# Substitutions in a minibinder against a HIT domain-containing protein

The target was a HIT domain-containing protein from Candidatus Roizmanbacteria.

Target sequence: MGFFVMDIFCKAKQKLTESIIEETSNFLILHDGFPLLKSHLLVIPKKHYRCFFEIDSSLNNELKSIKQKIYKFYQRIYNLPTVIFEHGIVGQTVLHAHLHFLPTKISLYKYLIKDFLPVKKTKVPYIYYKENMKETFFSPLKKIEDGYLHKLYAKILTRPKEQSRTANFQKWCYEVKKEWIFFLKRYSH

Starting binder sequence: MKVFKDFEKKIEKLLKNGASDKEIEKEVKKFAKKLEKLLDDDSVDLKELGKEFVKVIAKVEKLLDENGSDVDMFPGSERAPFFVLMNAAQ

The two are predicted to dock like this:
């Protein structure tokens, strides 16, 4: 039975063990396996939801706390702001909510407004993008390729270079786990 | 393992023949689907597959870079079997 019961994020505690930065009551914080930058993090709910717009409202305070922790972590450890993005159904190959966090000043906003309409009233499918204090939901005008936002950042931030993608995960994931532990010890008071 | 060697050979051939980035991306998608089927087999040694995956991907990344390709084989979590195998290699 190889149906949707078995998506990798439903099984992340078993299948993505080496990527786990922290587990909370209802979420996992993972280091991305093919990171755009060091400390490219994913936040995923342990229960299956299709996208973050559809998560149970009882999880909102826990999610807010996780976001604040990551904002502080990026600021304290890297002195960098936080970008957050999500493929809200459209552009996913794993239909399980996952929210991307990047420590970067580099903005996608000008590229997104060329292709998509900012909307005041959110509905699925959507693209979610937040930089600084400004969050925006976009209505996709057409279907997009899987991983659209990740691919766009990959072109802007870095080019494919030598064999560094696989080595970068191993090195960065190890370093980020240590930095996260240090951050918690120093700034959790 | 044959699936990894076949993928490497197909990418080499595409690059030698001047294939577009879109044609290369299509082959990467086919490879991901083959790995997805392989990972459905509970008898698979994930750690050994992960180690072989990392080796092949490093070779293919080098080939793509040497040929000036901008293909992003790894749109993050959107290629689930790659993420699983990257973890298994650790």
């Amino acid at each position: 039975m190889g149906f949707f019961v078995m998506d990798i994020f439903c099984k992340a505690k078993q299948k993505l063990t080496e990527s786990i930065i922290e587990e909370t009551s209802n979420f996992l914080i993972l280091h991305d396996g093919f990171p755009l930058l060091k400390s490219h993090l994913l936040v995923i709910p342990k229960k299956h939801y299709r996208c973050f717009f559809e998560i149970d409202s009882s999880l909102n305070n826990e999610l807010k706390s996780i976001k604040q922790k990551i904002y502080k972590f990026y600021q304290r450890i890297y002195n960098l702001p936080t970008v957050i993005f999500e493929h809200g159904i459209v552009g996913q190959t794993v239909l399980h909510a996952h929210l991307h966090f990047l420590p970067t000043k580099i903005s996608l906003y000008k590229y997104l407004i060329k292709d998509f309409l900012p909307v005041k009233k959110t509905k699925v499918p959507y693209i979610y993008y937040k930089e600084n204090m400004k969050e925006t939901f976009f209505s996709p005008l057409k279907k997009i390729e899987d991983g659209y936002l990740h691919k766009l950042y990959a072109k802007i931030l870095t080019r494919p270079k030598e064999q560094s993608r696989t080595a970068n995960f191993q090195k960065w994931c190890y370093e980020v786990k240590k930095e996260w532990i240090f951050f918690l010890k120093r700034y959790s008071h | 393992m044959k699936v990894f060697k076949d993928f490497e050979k197909k990418i080499e051939k595409l690059l030698k023949n001047g294939a577009s980035d879109k044609e290369i991306e299509k082959e990467v998608k086919k490879f991901a689907k083959k790995l997805e089927k392989l990972l459905d087999d509970d008898s698979v040694d994930l750690k050994e597959l992960g180690k072989e995956f990392v080796k092949v991907i490093a070779k293919v990344e080098k080939l793509l870079d040497e040929n000036g390709s901008d293909v992003d084989m790894f749109p993050g979590s959107e290629r689930a079997p790659f993420f699983v195998l990257m973890n298994a290699a650790q």

All structures and effects described here are predictions from a structural model, and none was verified by measurement.

(1) The first variant carried V28->I in helix 2 of the binder, where valine made no persistent contact with the target. Predicted binding was essentially preserved. Isoleucine also stayed clear of the target, although elsewhere binder P75 met target G147 and binder F83 met target L30. A conservative change away from the interface probably had little to act on, and the starting design remained the incumbent, the best design so far.

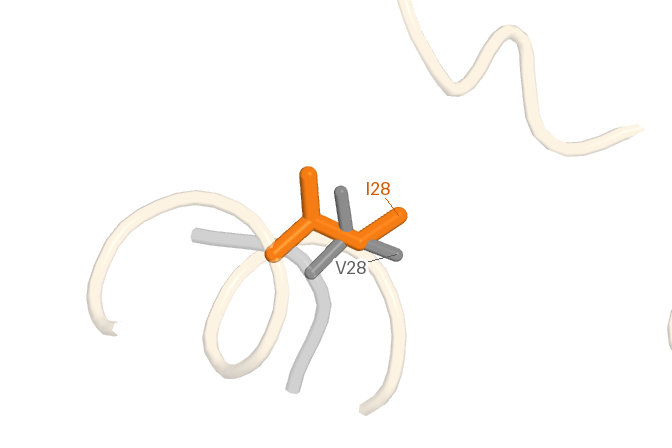
Binder substitution V28->I, with the old side chain gray and the new one orange; target residues, blue in the close-ups, are too distant to be drawn here. In every panel, a dashed line is a polar contact in that particular model; only those that persist from model to model count as bonds in the text.

(2) I57->M and F83->W were introduced together. I57, in helix 3, had rested against target T166, and F83, in helix 4, against target F9, L16, S19, D32 and G33. Our calculations indicated that the pair favored complex formation. M57 made no lasting contact, whereas W83 kept the phenylalanine's partners, added target L30, F34 and L42, and hydrogen-bonded to S19. The larger indole ring plausibly filled this mostly hydrophobic pocket better, although neither substitution was tested alone. Both were carried forward.

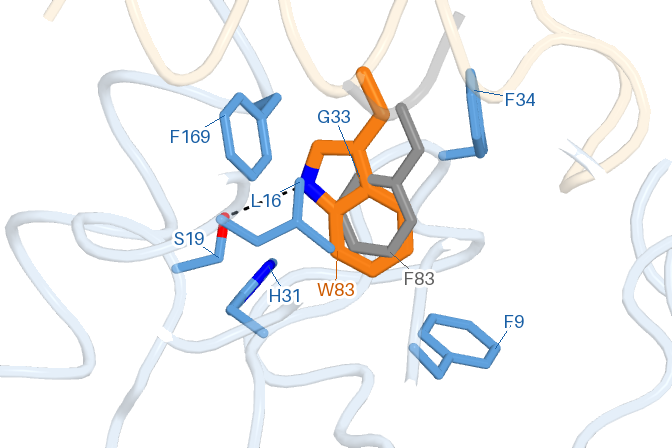
Binder substitution F83->W with target F9, L16, S19, H31, G33, F34 and F169.

(3) This variant combined R79->F, at a loop residue touching target F34, with W83->E, at the tryptophan in the pocket. Computationally, it bound unfavorably compared with the incumbent. The binder shifted on the target, and F79 lay against target T93. E83 hydrogen-bonded to the backbone of target G33 but lost the hydrophobic contacts and sat near the like charge of target D32. An acid seemed poorly suited to this pocket, though R79->F may have contributed. Neither was kept.

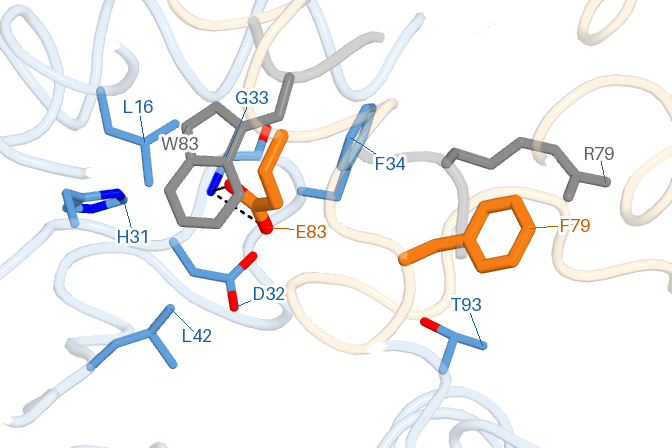
Binder substitutions W83->E and R79->F with target L16, H31, D32, G33, F34, L42 and T93.

(4) R79->E reversed the charge of the binder loop residue lying against target F34. When it was introduced, the model predicted looser binding. Glutamate still touched F34, so the contacts did not explain the decline. Arginine was retained.

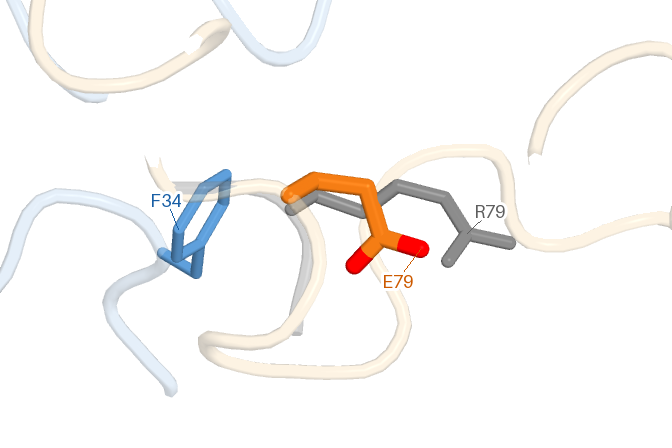
Binder substitution R79->E with target F34.

(5) F53->L, E78->T and W83->M were made together. F53, in helix 3, had only grazed target T166, loop residue E78 had touched target T93, and W83 had filled the pocket. The variant's predicted engagement with the target faded sharply. No reliable bound arrangement emerged, so new contacts could not be assigned. Exchanging the broad ring for a slender, flexible methionine was a plausible cause, but could not be separated from the other changes. The incumbent stood.

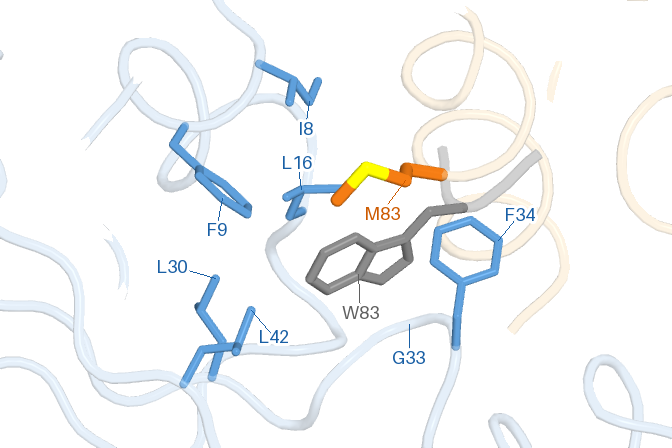
Binder substitution W83->M with target I8, F9, L16, L30, G33, F34 and L42.

(6) V54->W and A80->L enlarged a helix 3 residue touching target T166 and a helix 4 residue touching target I8. In their presence, modelled binding appeared diminished. W54 additionally reached target Q170, and L80 reached target F9 and V94, but binder E61 lost its contact with target S164 and its hydrogen bond to the R165 backbone. The added bulk may have disturbed the seating of helix 3. Both substitutions were dropped.

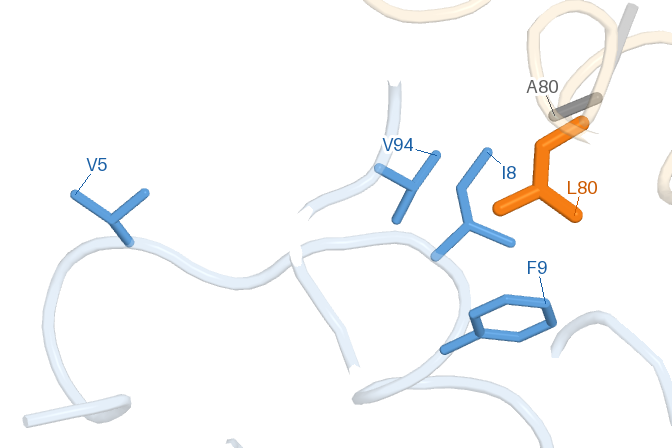
Binder substitution A80->L with target V5, I8, F9 and V94.

(7) Q90->M altered the binder's C-terminal residue, which had touched target E18 and Q170. For this mutant, predicted binding was greatly enhanced. Methionine kept those neighbors and added target F169 and C173. Binder W83 also reached F169, while binder M86 lost contact with target F34. A flexible nonpolar chain probably suited the aromatic and sulfur-containing patch better than a polar amide did. The variant became the incumbent.

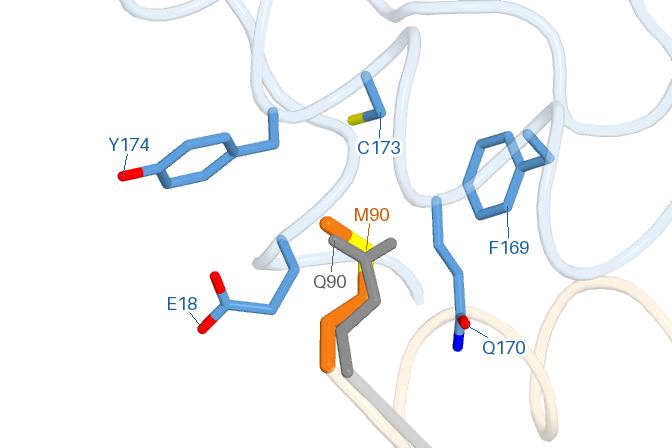
Binder substitution Q90->M with target E18, F169, Q170, C173 and Y174.

(8) G76->L added a side chain to the loop before helix 4, where glycine had only brushed target F34. Our calculations indicated that it disfavored complex formation. Leucine reached target T93, G147 and K151, but binder F74 and P75 lost backbone hydrogen bonds to target R165 and H150, respectively, and binder E61 no longer lay against R165. Glycine permits backbone angles that other residues resist, so leucine may have distorted the loop. G76 was retained.

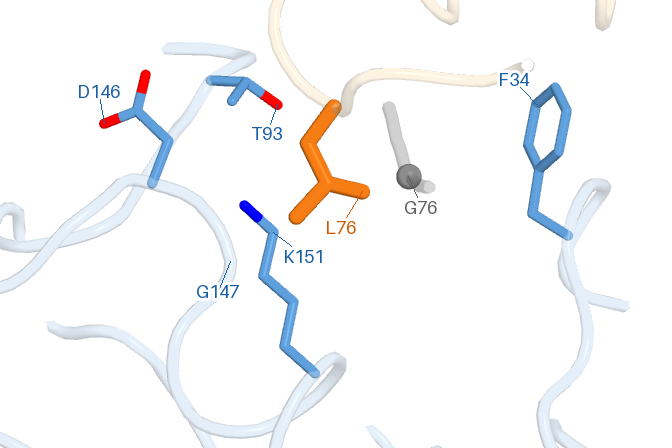
Binder substitution G76->L with target F34, T93, D146, G147 and K151.

(9) S69->Y, S77->F and E78->H all fell in that loop. S69 had no stable target contact, S77 lightly touched target F34, T93 and V94, and E78 lay against T93. Computationally, this binder bound favorably compared with the incumbent. Y69 stayed off the target and F77 only skimmed F34, while H78 nestled against target F34, T93 and H150. Binder D70 and D72 gained salt bridges to target R159, and binder V71 met target R165 as binder F74 left it. Both the histidine's fit among ring-bearing residues and the rearranged loop may have helped, but no substitution was isolated. All three were carried forward.

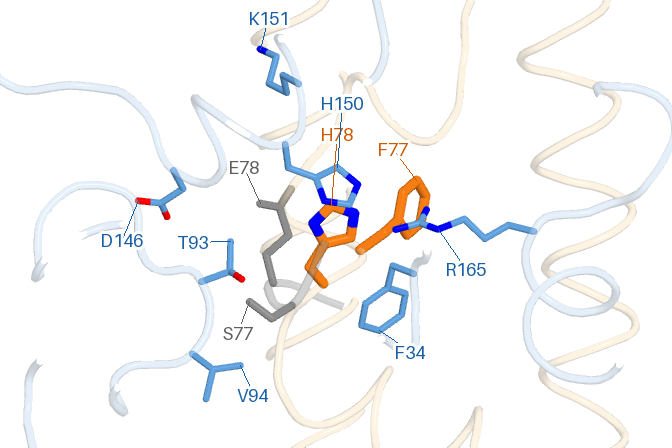
Binder substitutions E78->H and S77->F with target F34, T93, V94, D146, H150, K151 and R165.

(10) M86->Q replaced a helix 4 methionine that lay against target F34, T166 and F169. With this substitution, the model predicted looser binding. Glutamine stayed beside T166 and F169 and formed hydrogen bonds with target G33, T166 and Q170, but lost F34. The new bonds probably did not repay the cost of placing an amide in an aromatic setting. Methionine was kept.

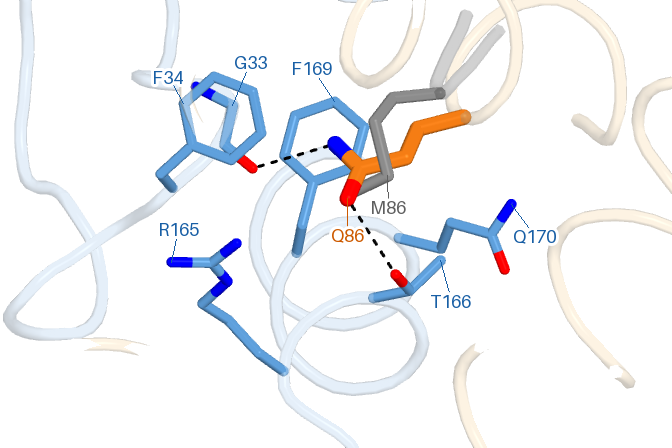
Binder substitution M86->Q with target G33, F34, R165, T166, F169 and Q170.

(11) W83->T was made alone, at the residue contacting target F9, L16, L30, D32, G33, F34 and L42. The variant's predicted engagement with the target fell steeply. Threonine touched only D32, and binder A80 and N87 lost their contacts with target I8 and L16, respectively. The short side chain apparently left the pocket empty and loosened neighboring parts of helix 4. W83 was retained.

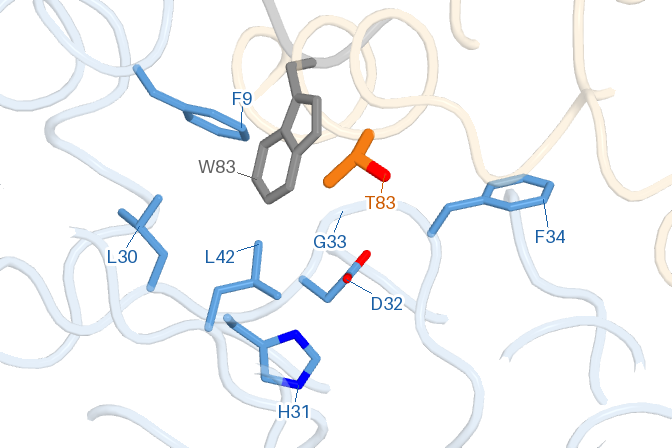
Binder substitution W83->T with target F9, L30, H31, D32, G33, F34 and L42.

(12) W83->S and M86->F changed the pocket residue and the nearby methionine touching target F34, T166 and F169. In their presence, modelled binding appeared greatly diminished. The model could not place the binder with confidence. As with threonine, a small residue at 83 probably vacated the pocket. Phenylalanine at 86 did not compensate, and its own effect remained unknown. Neither was kept.

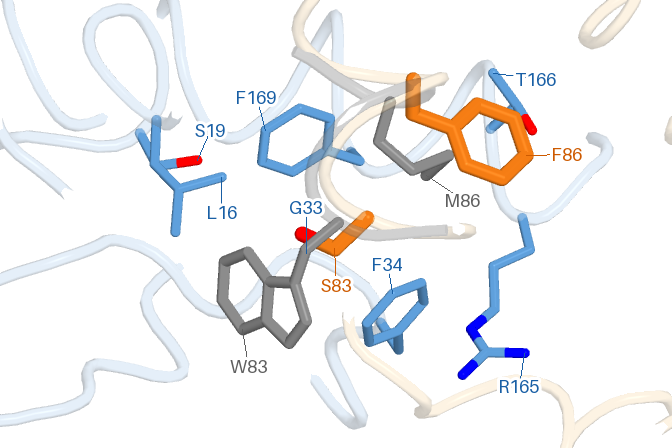
Binder substitutions W83->S and M86->F, laid onto the incumbent's pose, with target L16, S19, G33, F34, R165, T166 and F169.

(13) P75->S, F77->E and H78->E were combined in the loop. P75 had rested on target D146 and K151, F77 had skimmed target F34, and H78 had contacted target F34, T93 and H150. For this mutant, predicted binding was diminished. S75 only grazed K151, E77 touched target V94 and made a backbone hydrogen bond with T93, and E78 had no persistent partner. The salt bridges from binder D70 and D72 to target R159 also disappeared. Removing the rings, including the rigid proline, may have undone the loop arrangement seen in variant 9. The incumbent was unchanged.

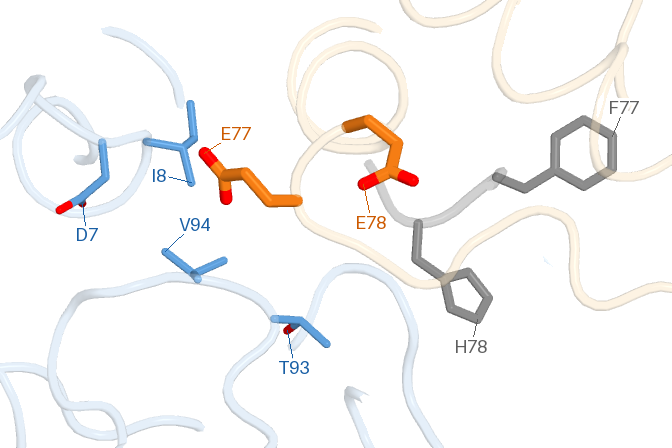
Binder substitutions H78->E and F77->E, with the old binder laid onto the new pose, beside target D7, I8, T93 and V94.

(14) V71->L, F82->I and M90->L exchanged one hydrophobic residue for another at each site. V71 had touched target R165, F82 target F34, and M90 target E18, F169, Q170 and C173. Our calculations indicated that the combination strongly disfavored complex formation. I82 and L90 kept the same partners, but L71 made only marginal contact with R165. Binder P75 lost target D146 and K151, and binder H78 lost target T93. The loop may have been displaced, but the contacts did not reveal which substitution was responsible. None was kept.

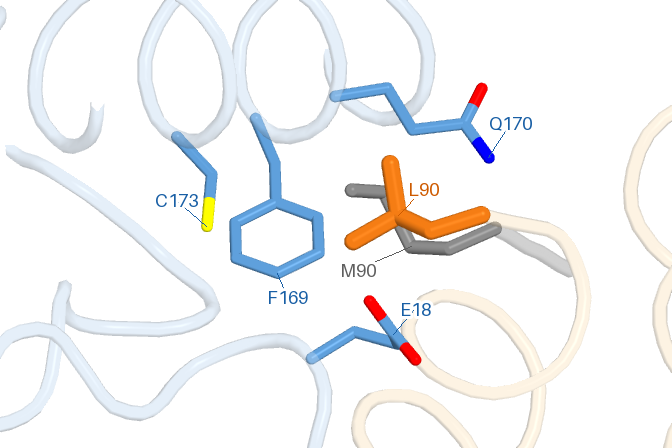
Binder substitution M90->L with target E18, F169, Q170 and C173.

(15) E61->Q and D72->E altered two acidic binder residues. E61, in helix 3, had lain against target S164 and R165 and hydrogen-bonded to the R165 backbone. D72, in the loop, had touched target H150 and formed salt bridges with R159 and R165. Computationally, the variant bound very unfavorably compared with the incumbent. Q61 had no stable contact, E72 traded the salt bridges for a hydrogen bond to S164, and binder D70 lost its bridge to R159. This basic patch may depend on both charge and side-chain length, although the two effects were not separated. Both substitutions were discarded.

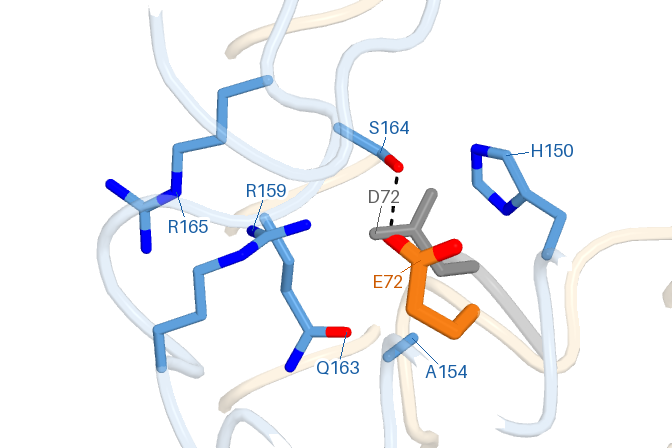
Binder substitution D72->E with target H150, A154, R159, Q163, S164 and R165.

The best design overall was variant 9, which carried I57->M, S69->Y, S77->F, E78->H, F83->W and Q90->M. It was predicted to bind far better than the starting design, with a confidently modelled interface.

Final binder sequence: MKVFKDFEKKIEKLLKNGASDKEIEKEVKKFAKKLEKLLDDDSVDLKELGKEFVKVMAKVEKLLDENGYDVDMFPGFHRAPFWVLMNAAM

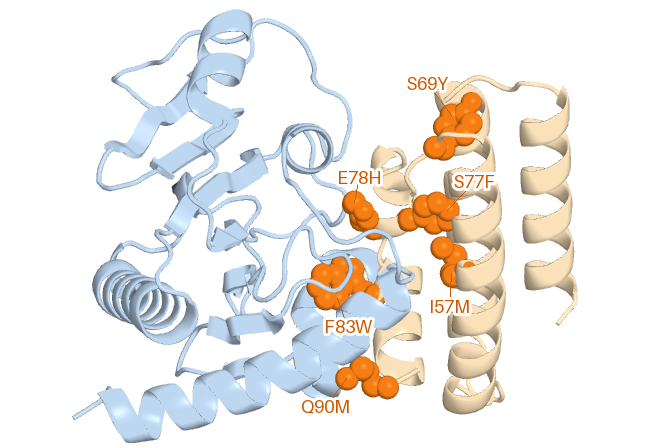
The final complex, with the target pale blue, the binder pale orange and the side chains that differ from the start as orange spheres.

For this target, the predictions favored a hydrophobic face on binder helix 4, built around a large aromatic residue, tryptophan, at 83 in the pocket lined by target F9, L16, L30, F34 and L42. Methionine was preferred to glutamine at both 86 and 90, beside target F169. Binder N87 supplied hydrogen bonds to target E18 and S19 throughout the best design's modelled pose, but was never varied. In the preceding loop, the favored arrangement had glycine at 76, histidine at 78 against target F34, T93 and H150, and aspartates at 70 and 72 facing target R159, with D72 and helix 3 residue E61 also engaging R165. Support for 61, 72 and 78 came only from combined substitutions. The predictions argued against small or acidic residues at 83, an acid at 79, leucine at 76, and enlarging 54 and 80 together. New contacts often failed to help when established ones were lost elsewhere.